Shaping a minibinder for 3-oxoacyl-[acyl-carrier-protein] reductase

The target is 3-oxoacyl-[acyl-carrier-protein] reductase from Actinomycetota.

Target sequence: MLDTGLDGRTVLITGSAQGLGAALVRACHAEGAHVAALDVDEEANRALAERLDPAGERIRPVHADLRDVDALAAAYDDVRAWRPVDVLINNAARPLARTLWEITPEEWDEVFAVNLRAVFLLTRAVGADMRERGFGRIVNMASVAGQTPRPTGAAYGTSKAGLIALTRVFAAELAPYGVTVNAVAPAMIDTPMVRSIAPEALAELTAQVPMGRIATPEEVARVAVFLASQETFVTGATYDVNGGTLMR

Starting binder: MEFRERFKDKNDDTIEELLRELIEYLIEQIDKNGGDNGFDLMEFLDMVWILLERPKERRRRRR

Predicted structure:
Amino acid sequence: MLDTGLDGRTVLITGSAQGLGAALVRACHAEGAHVAALDVDEEANRALAERLDPAGERIRPVHADLRDVDALAAAYDDVRAWRPVDVLINNAARPLARTLWEITPEEWDEVFAVNLRAVFLLTRAVGADMRERGFGRIVNMASVAGQTPRPTGAAYGTSKAGLIALTRVFAAELAPYGVTVNAVAPAMIDTPMVRSIAPEALAELTAQVPMGRIATPEEVARVAVFLASQETFVTGATYDVNGGTLMR
Amino acid sequence: MEFRERFKDKNDDTIEELLRELIEYLIEQIDKNGGDNGFDLMEFLDMVWILLERPKERRRRRR
């Protein structure tokens, strides 16, 4: 097994409180990292930190609403005062279960404020510090919805496609300074809420996946950890983690 | 309320009726939870939607 080099490194993860975000926190913490866990759900985020790190030594819960530009800037100031950030995982996202005929301008703006603008602003601030130090790893959690059409994909999918493009822009800019920037594009992920679905319905959905099942959060998180590792010749890439649902 | 409990007492005649109710459930959960809580469900909703919108003859025979 390759050494990730995350032991003693500091990882900032957005959207940390549950689901894939919680799996990312667990995976990085298990590798010996210090984790700044940023989420709008303060209660759930603190509960995760207490469960994984009862001594309070390596996981720092941070509260912020990514729609609030000043709160985001203040949250990063808090994180970097605690520890310099070696790894940024942009995982927070705002869903929108609306067809293109139903989306209001306000709903559109809220999706983009979280899924793209906040990522841009946070990545620029973190990336500037990484550039100065000569080391960094940035991983953006995109989606198969940013790669292929989905019924509810107008705002959400476009924001994820924009994230894939933004990944390449930052990758090109930061590559000379020892910083990589990559994306992960998952499809369906097996979370506690998904597990409540009736077995018959879940069977119909998994039949659409060539590998015959959906990914665990841990499987997706493992790819993000690989991209965050100290020894990689990968930048500007998007890693598809979808069990063959989309092949390009 | 868990989706399984919602269907416990229902007399579903076809898998299609189950999946239509699932669409409604997933939209409700995404709207209700918002933020990061709803993120995990977006692809599930879209895949159920795609499955039900396919022509029945092709959907049943070629998949």

Every structure and binding change here is a computer prediction, not an observation.

The first trial swaps the binder's Ile30 to Leu and Arg63 to Thr. Ile30 rests on the target's Pro95 and Ala97, while Arg63 has no lasting contact. The variant shows a loss of predicted affinity. It cannot be placed reliably on the target, so contacts offer no explanation, and the starting binder remains the working design.

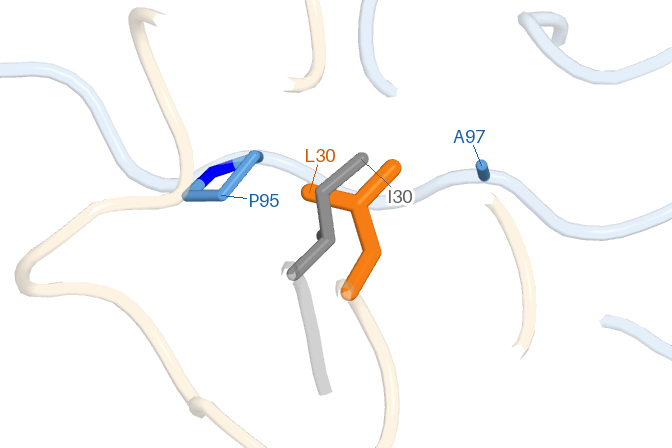
Ile30 to Leu near Pro95 and Ala97, with the old side chain gray, the new one orange and target residues blue. Only one of the repeated predictions is pictured each time, with dashes for its possible hydrogen bonds; the discussion ignores those that don't recur across predictions.

Next come Asp36 to Glu and Asp46 to Asn. Asp36 sits near a like charge, the target's Asp39, and Asp46 lies against the target's Arg150, Pro151 and Thr152, hydrogen bonding to the last. The change is predicted to hurt binding. The binder shifts, both new residues only graze the target, and Glu43 loses its salt bridge to the target's Arg150. Either swap could be responsible.

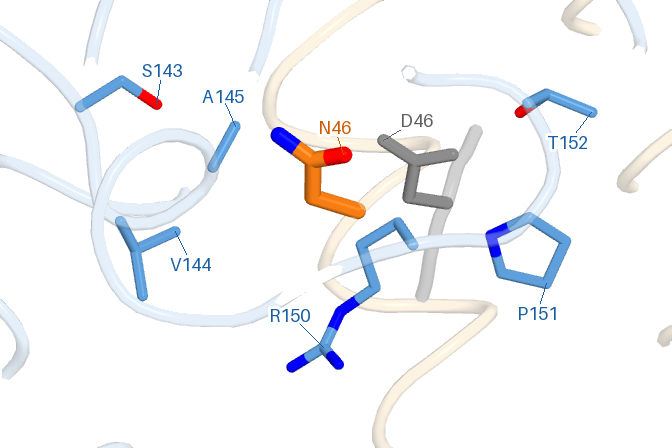
Asp46 to Asn, with the target's Arg150, Pro151 and Thr152.

The third trial swaps Phe39 to Ala and Phe44 to Val. Phe39 touches the target's Ala93 and Tyr156, and Phe44 its Met188, Ile189, Val194, Leu205 and Ile214. With these swaps the complex is predicted to form more readily, and both enter the working design. Ala39 meets the target's Pro95, and Val44 its Met188, Val194 and Ile197. The binder settles differently, with Asp40 hydrogen bonding to the target's Thr191. Smaller side chains may let their helix seat better.

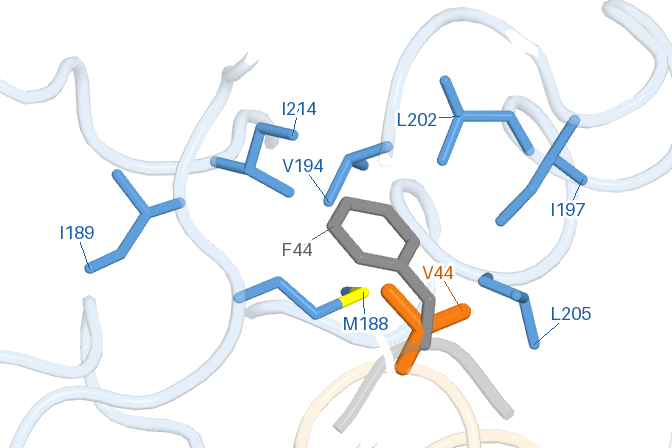
Phe44 to Val, with the target's Met188, Val194, Ile197 and Leu205.

Phe7 to Tyr is paired with Glu53 to Ala. Phe7 brushes the target's Glu200, and Glu53 forms a salt bridge with its Arg150. Predicted affinity is level, so the working design stands. Neither new residue holds a contact, which suggests the salt bridge is dispensable.

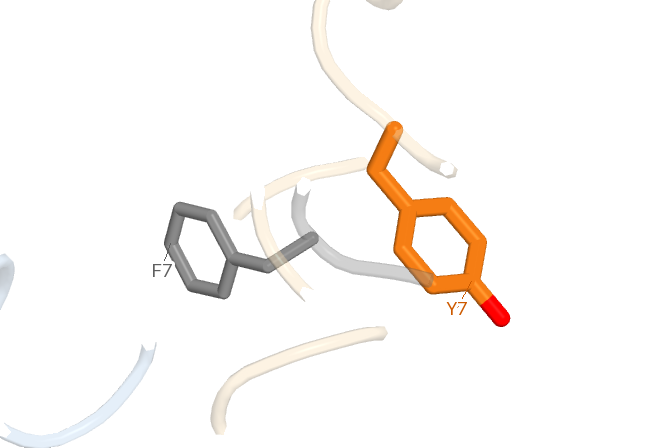
Phe7 to Tyr, with the old binder overlaid on the new pose and no target residue close enough to draw.

Then come Arg4 to Lys and Arg62 to Glu. Arg4 has no stable partner, and Arg62 skims the target's Gln208. The change is neutral for predicted binding and is not kept. The pose moves and Lys4 makes a backbone hydrogen bond with the target's Ser196, but Asp40 loses its bond to the target's Thr191. Gains and losses may cancel.

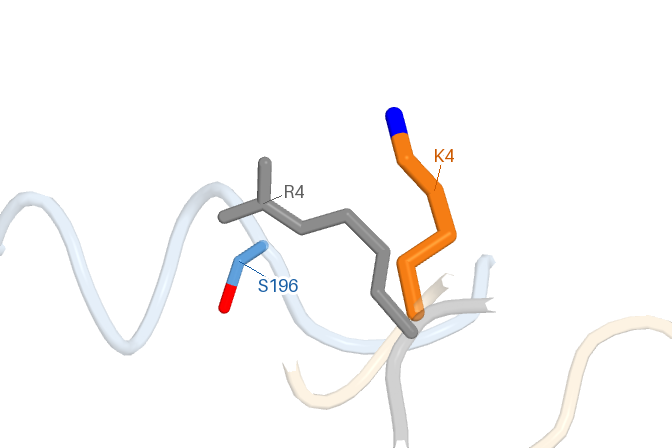
Arg4 to Lys near the target's Ser196, with the old binder overlaid on the new pose.

The sixth trial swaps Leu51 to Ala and Arg63 to Val. Leu51 leans on the target's Gln208, and Arg63 grazes its Glu204. The modelled complex forms about as readily, and the working design is unchanged. Val63 has no steady partner, but Ala51 still reaches the target's Gln208, so leucine's extra bulk seems unnecessary.

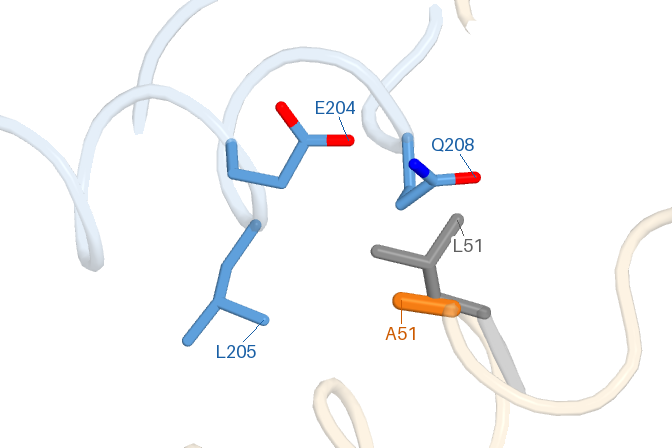
Leu51 to Ala, with the target's Glu204, Leu205 and Gln208.

Gly34 to Gln, Asn37 to Glu and Met47 to Phe arrive together. On the target, Gly34 brushes Arg94 and Pro95, Asn37 hydrogen bonds to Gln18 and touches Met193, and Met47 contacts Met188, Leu205 and Thr245. The variant gains predicted affinity and becomes the working design. Gln34 hydrogen bonds to the target's Arg94, while Glu37 keeps its neighbors without the hydrogen bond. Phe47 retains methionine's partners and adds the target's Gln208 and Val209. The ring plausibly fills this largely nonpolar patch better, though no single swap can take the credit.

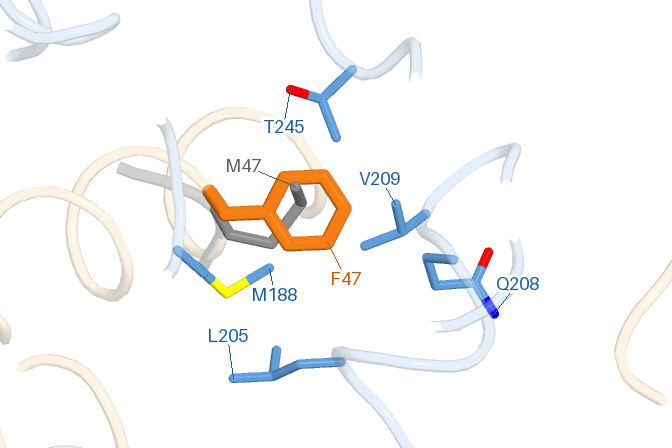
Met47 to Phe, with the target's Met188, Leu205, Gln208, Val209 and Thr245.

The eighth trial swaps Glu37 to Asp and Leu41 to Ser. Glu37 lies against the target's Gln18 and Met193, and Leu41 covers its Met193, Val194 and Ile197. The change is predicted to hurt binding badly and is dropped. Both new residues hydrogen bond to the target's Thr191, while Asp40 loses that bond. Of leucine's partners, Ser41 keeps only Met193, and giving up hydrophobic cover probably costs more than the new bonds return.

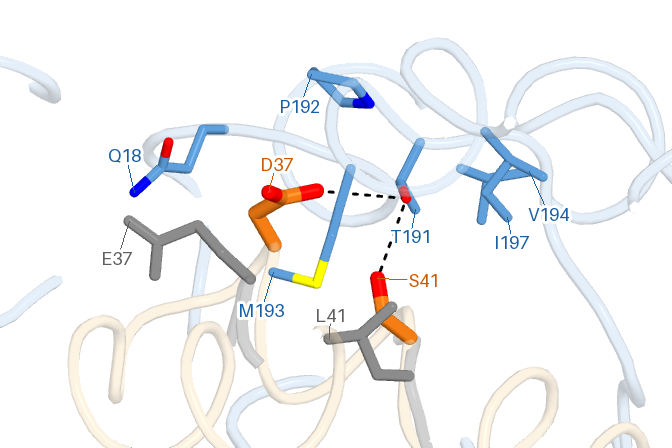
Leu41 to Ser and Glu37 to Asp, with the target's Gln18, Thr191, Met193, Val194 and Ile197.

Next are Asn33 to Tyr and Ala39 to Tyr. Asn33 touches the target's Met193, and Ala39 its Ala93 and Pro95. The complex is predicted to form far less readily, so neither swap stays. Tyr33 keeps the target's Met193 and Tyr39 its Pro95, but nearby Gln34, Asp36 and Glu37 all lose contacts. The rings may crowd this stretch, which would fit the earlier gain when Phe39 was one of the residues trimmed.

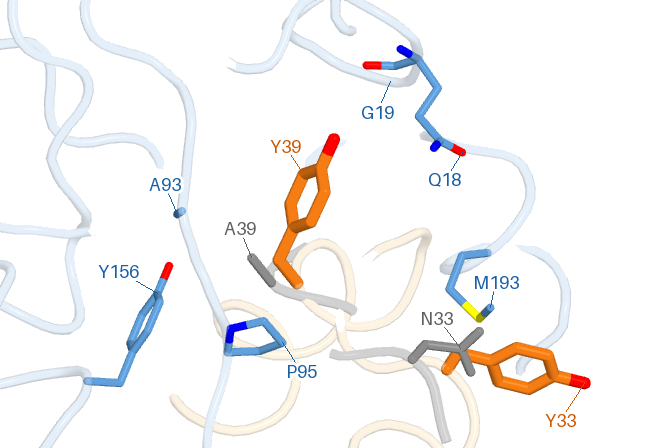
Ala39 to Tyr and Asn33 to Tyr, with the target's Ala93, Pro95 and Met193.

The tenth trial swaps Phe7 to Asn and Arg61 to Lys. Phe7 now skims the target's Ala201, and Arg61 hydrogen bonds to its Gln208. Predicted affinity holds about even, and the working design stays. Neither replacement keeps a contact, so both positions look peripheral.

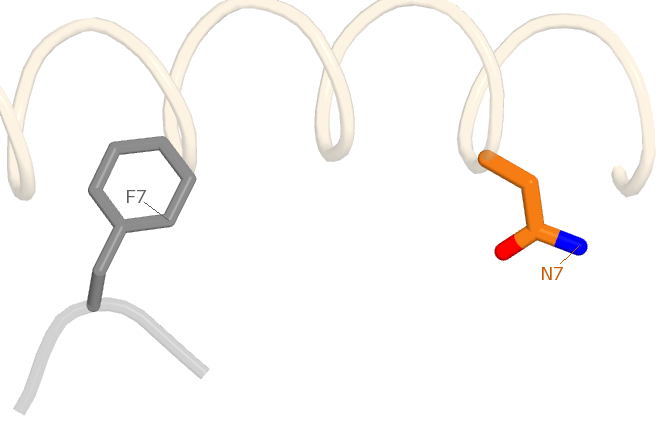
Phe7 to Asn, with the old binder overlaid on the new pose and no target residue within drawing range.

Asp31 to Ala comes with Leu41 to Phe and Arg62 to Lys. Asp31 forms a salt bridge with the target's Arg98, Leu41 sits on its Met193, Val194 and Ile197, and Arg62 has no regular partner. The change weakens predicted binding and is set aside. The salt bridge disappears, Phe41 misses the target's Val194, and Lys62 stays unengaged. The missing charge or a poorly fitting ring could each explain it.

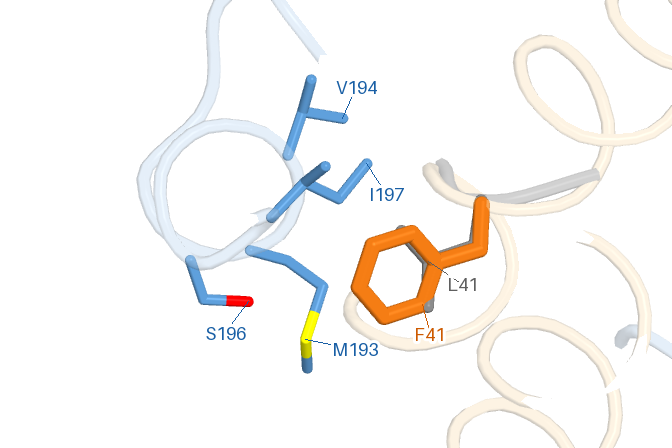
Leu41 to Phe, with the target's Met193, Val194 and Ile197.

The twelfth trial swaps Asp31 to Ser, Gly38 to Ala and Met42 to Ile. On the target, Asp31 pairs with Arg98, Gly38 grazes Pro95 and Met193, and Met42 spans Pro95, Leu96, Ala97 and Tyr156. The modelled complex forms much less readily, and the swaps are discarded. The salt bridge goes again, Ala38 still only grazes, and Ile42 loses the target's Leu96 and Ala97. A shorter, branched side chain may be unable to follow this loop as methionine does.

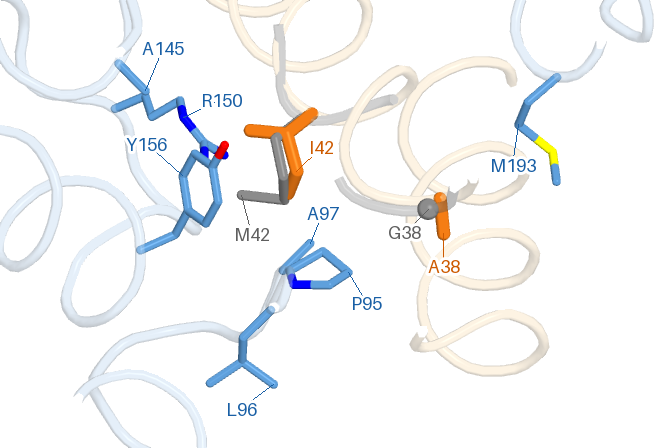
Met42 to Ile and Gly38 to Ala, with the target's Pro95, Leu96, Ala97, Tyr156 and Met193.

Leu19 to Ile is tried with Gln34 to Glu. Leu19 brushes the target's Leu205, and Gln34 hydrogen bonds to its Arg94. Predicted affinity falls, so the working design holds. Glu34 forms a salt bridge with that arginine, but Ile19 loses touch and Arg54 gives up a hydrogen bond to the target's Gln208. The new charge pair is evidently not enough, though the cause of the drop is unclear.

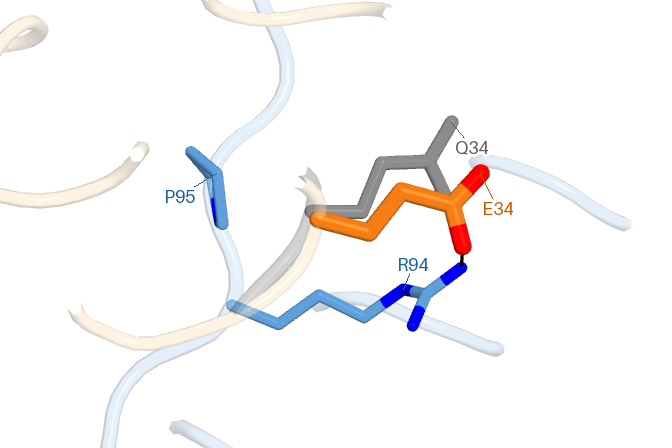
Gln34 to Glu, with the target's Arg94 and Pro95.

The fourteenth trial swaps Leu26 to Pro, Ala39 to Pro and Leu45 to Arg. On the target, Leu26 contacts Ile197, Ala39 meets Ala93 and Pro95, and Leu45 skims Ala97 and Thr152. The change is predicted to hurt binding severely and is not kept. No trustworthy pose emerges. Both prolines fall in helices, where they cannot donate a backbone hydrogen bond, so a disturbed fold is a reasonable guess.

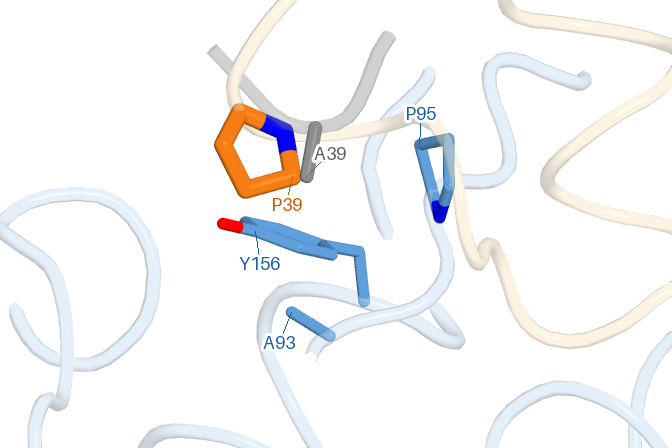
Ala39 to Pro near the target's Ala93, Pro95 and Tyr156, with the variant overlaid on the earlier pose.

Then come Glu43 to Leu and Phe47 to Trp. Glu43 hydrogen bonds to the target's Ser143 and Tyr156 and touches its Ala187, while Phe47 occupies the patch around the target's Met188 and Leu205. The complex is predicted to form less readily, leaving the working design as it is. Trp47 keeps the ring's contacts and adds a hydrogen bond to the backbone of the target's Leu205. Leu43 touches the target's Ala187 and Ile189 but cannot bond to the serine and tyrosine hydroxyls, making it the likelier cause.

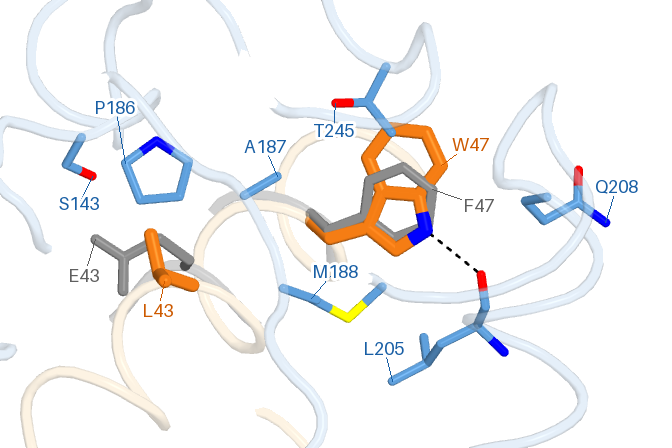
Phe47 to Trp and Glu43 to Leu, with the target's Ser143, Ala187, Met188 and Leu205.

The sixteenth trial swaps Leu18 to Phe and Asp46 to Asn. Leu18 has no lasting contact, while Asp46 hydrogen bonds to the target's Thr148 and forms a salt bridge with its Arg150. The variant gains predicted affinity, and both swaps are kept. Phe18 reaches the target's Ala201 and Glu204. Asn46 lies against its Ala145 and Arg150 and bonds to its Thr148 backbone, and Trp49 gains a bond to its Pro151 backbone. Asn46 also appeared in the second trial's weaker variant, so either its value depends on context or the accompanying swaps decide the result.

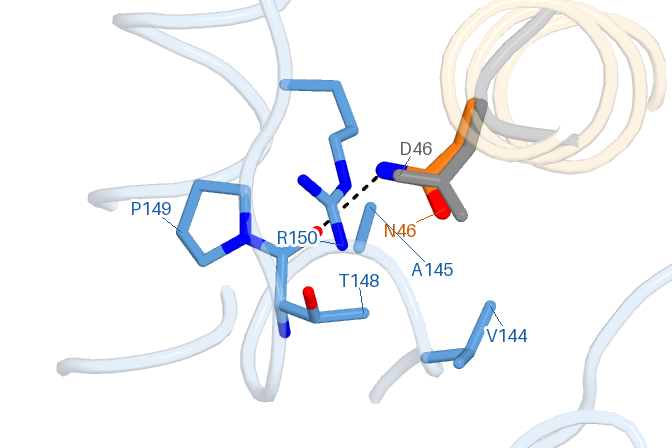
Asp46 to Asn, with the target's Ala145, Thr148 and Arg150.

This design is the best overall, with a confidently modelled interface and far better predicted binding than the start. It carries Phe18, Gln34, Glu37, Ala39, Val44, Asn46 and Phe47.

Final binder: MEFRERFKDKNDDTIEEFLRELIEYLIEQIDKNQGDEGADLMEVLNFVWILLERPKERRRRRR

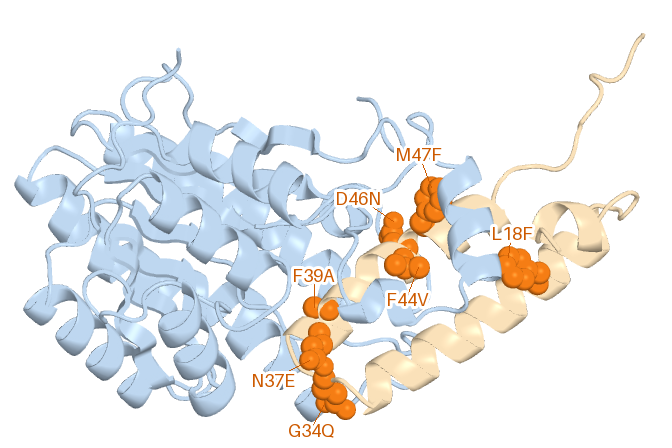
The final complex, with the target pale blue, the binder pale orange and side chains that differ from the start as orange spheres.

The predictions favor an interface carried by the binder's third helix, though every clue comes from combined swaps. They favor a small residue at 39, a compact hydrophobic one at 44, and leucine at 41 against the target's Met193, Val194 and Ile197. Flexible methionine suits 42, beside the target's Pro95 loop, and phenylalanine suits 47, over its Met188 and Leu205, as well as 18, by its Ala201.

Among polar contacts, they favor Glu43 for the target's Ser143 and Tyr156, Asp31 for its Arg98, Gln34 for its Arg94, and a hydrogen-bonding residue at 46 for its Thr148. Position 7 and the tail appear to matter little. The predictions argue against prolines in the helices, tyrosines at 33 and 39 together, and trading hydrophobic cover at 41 for a hydrogen bond.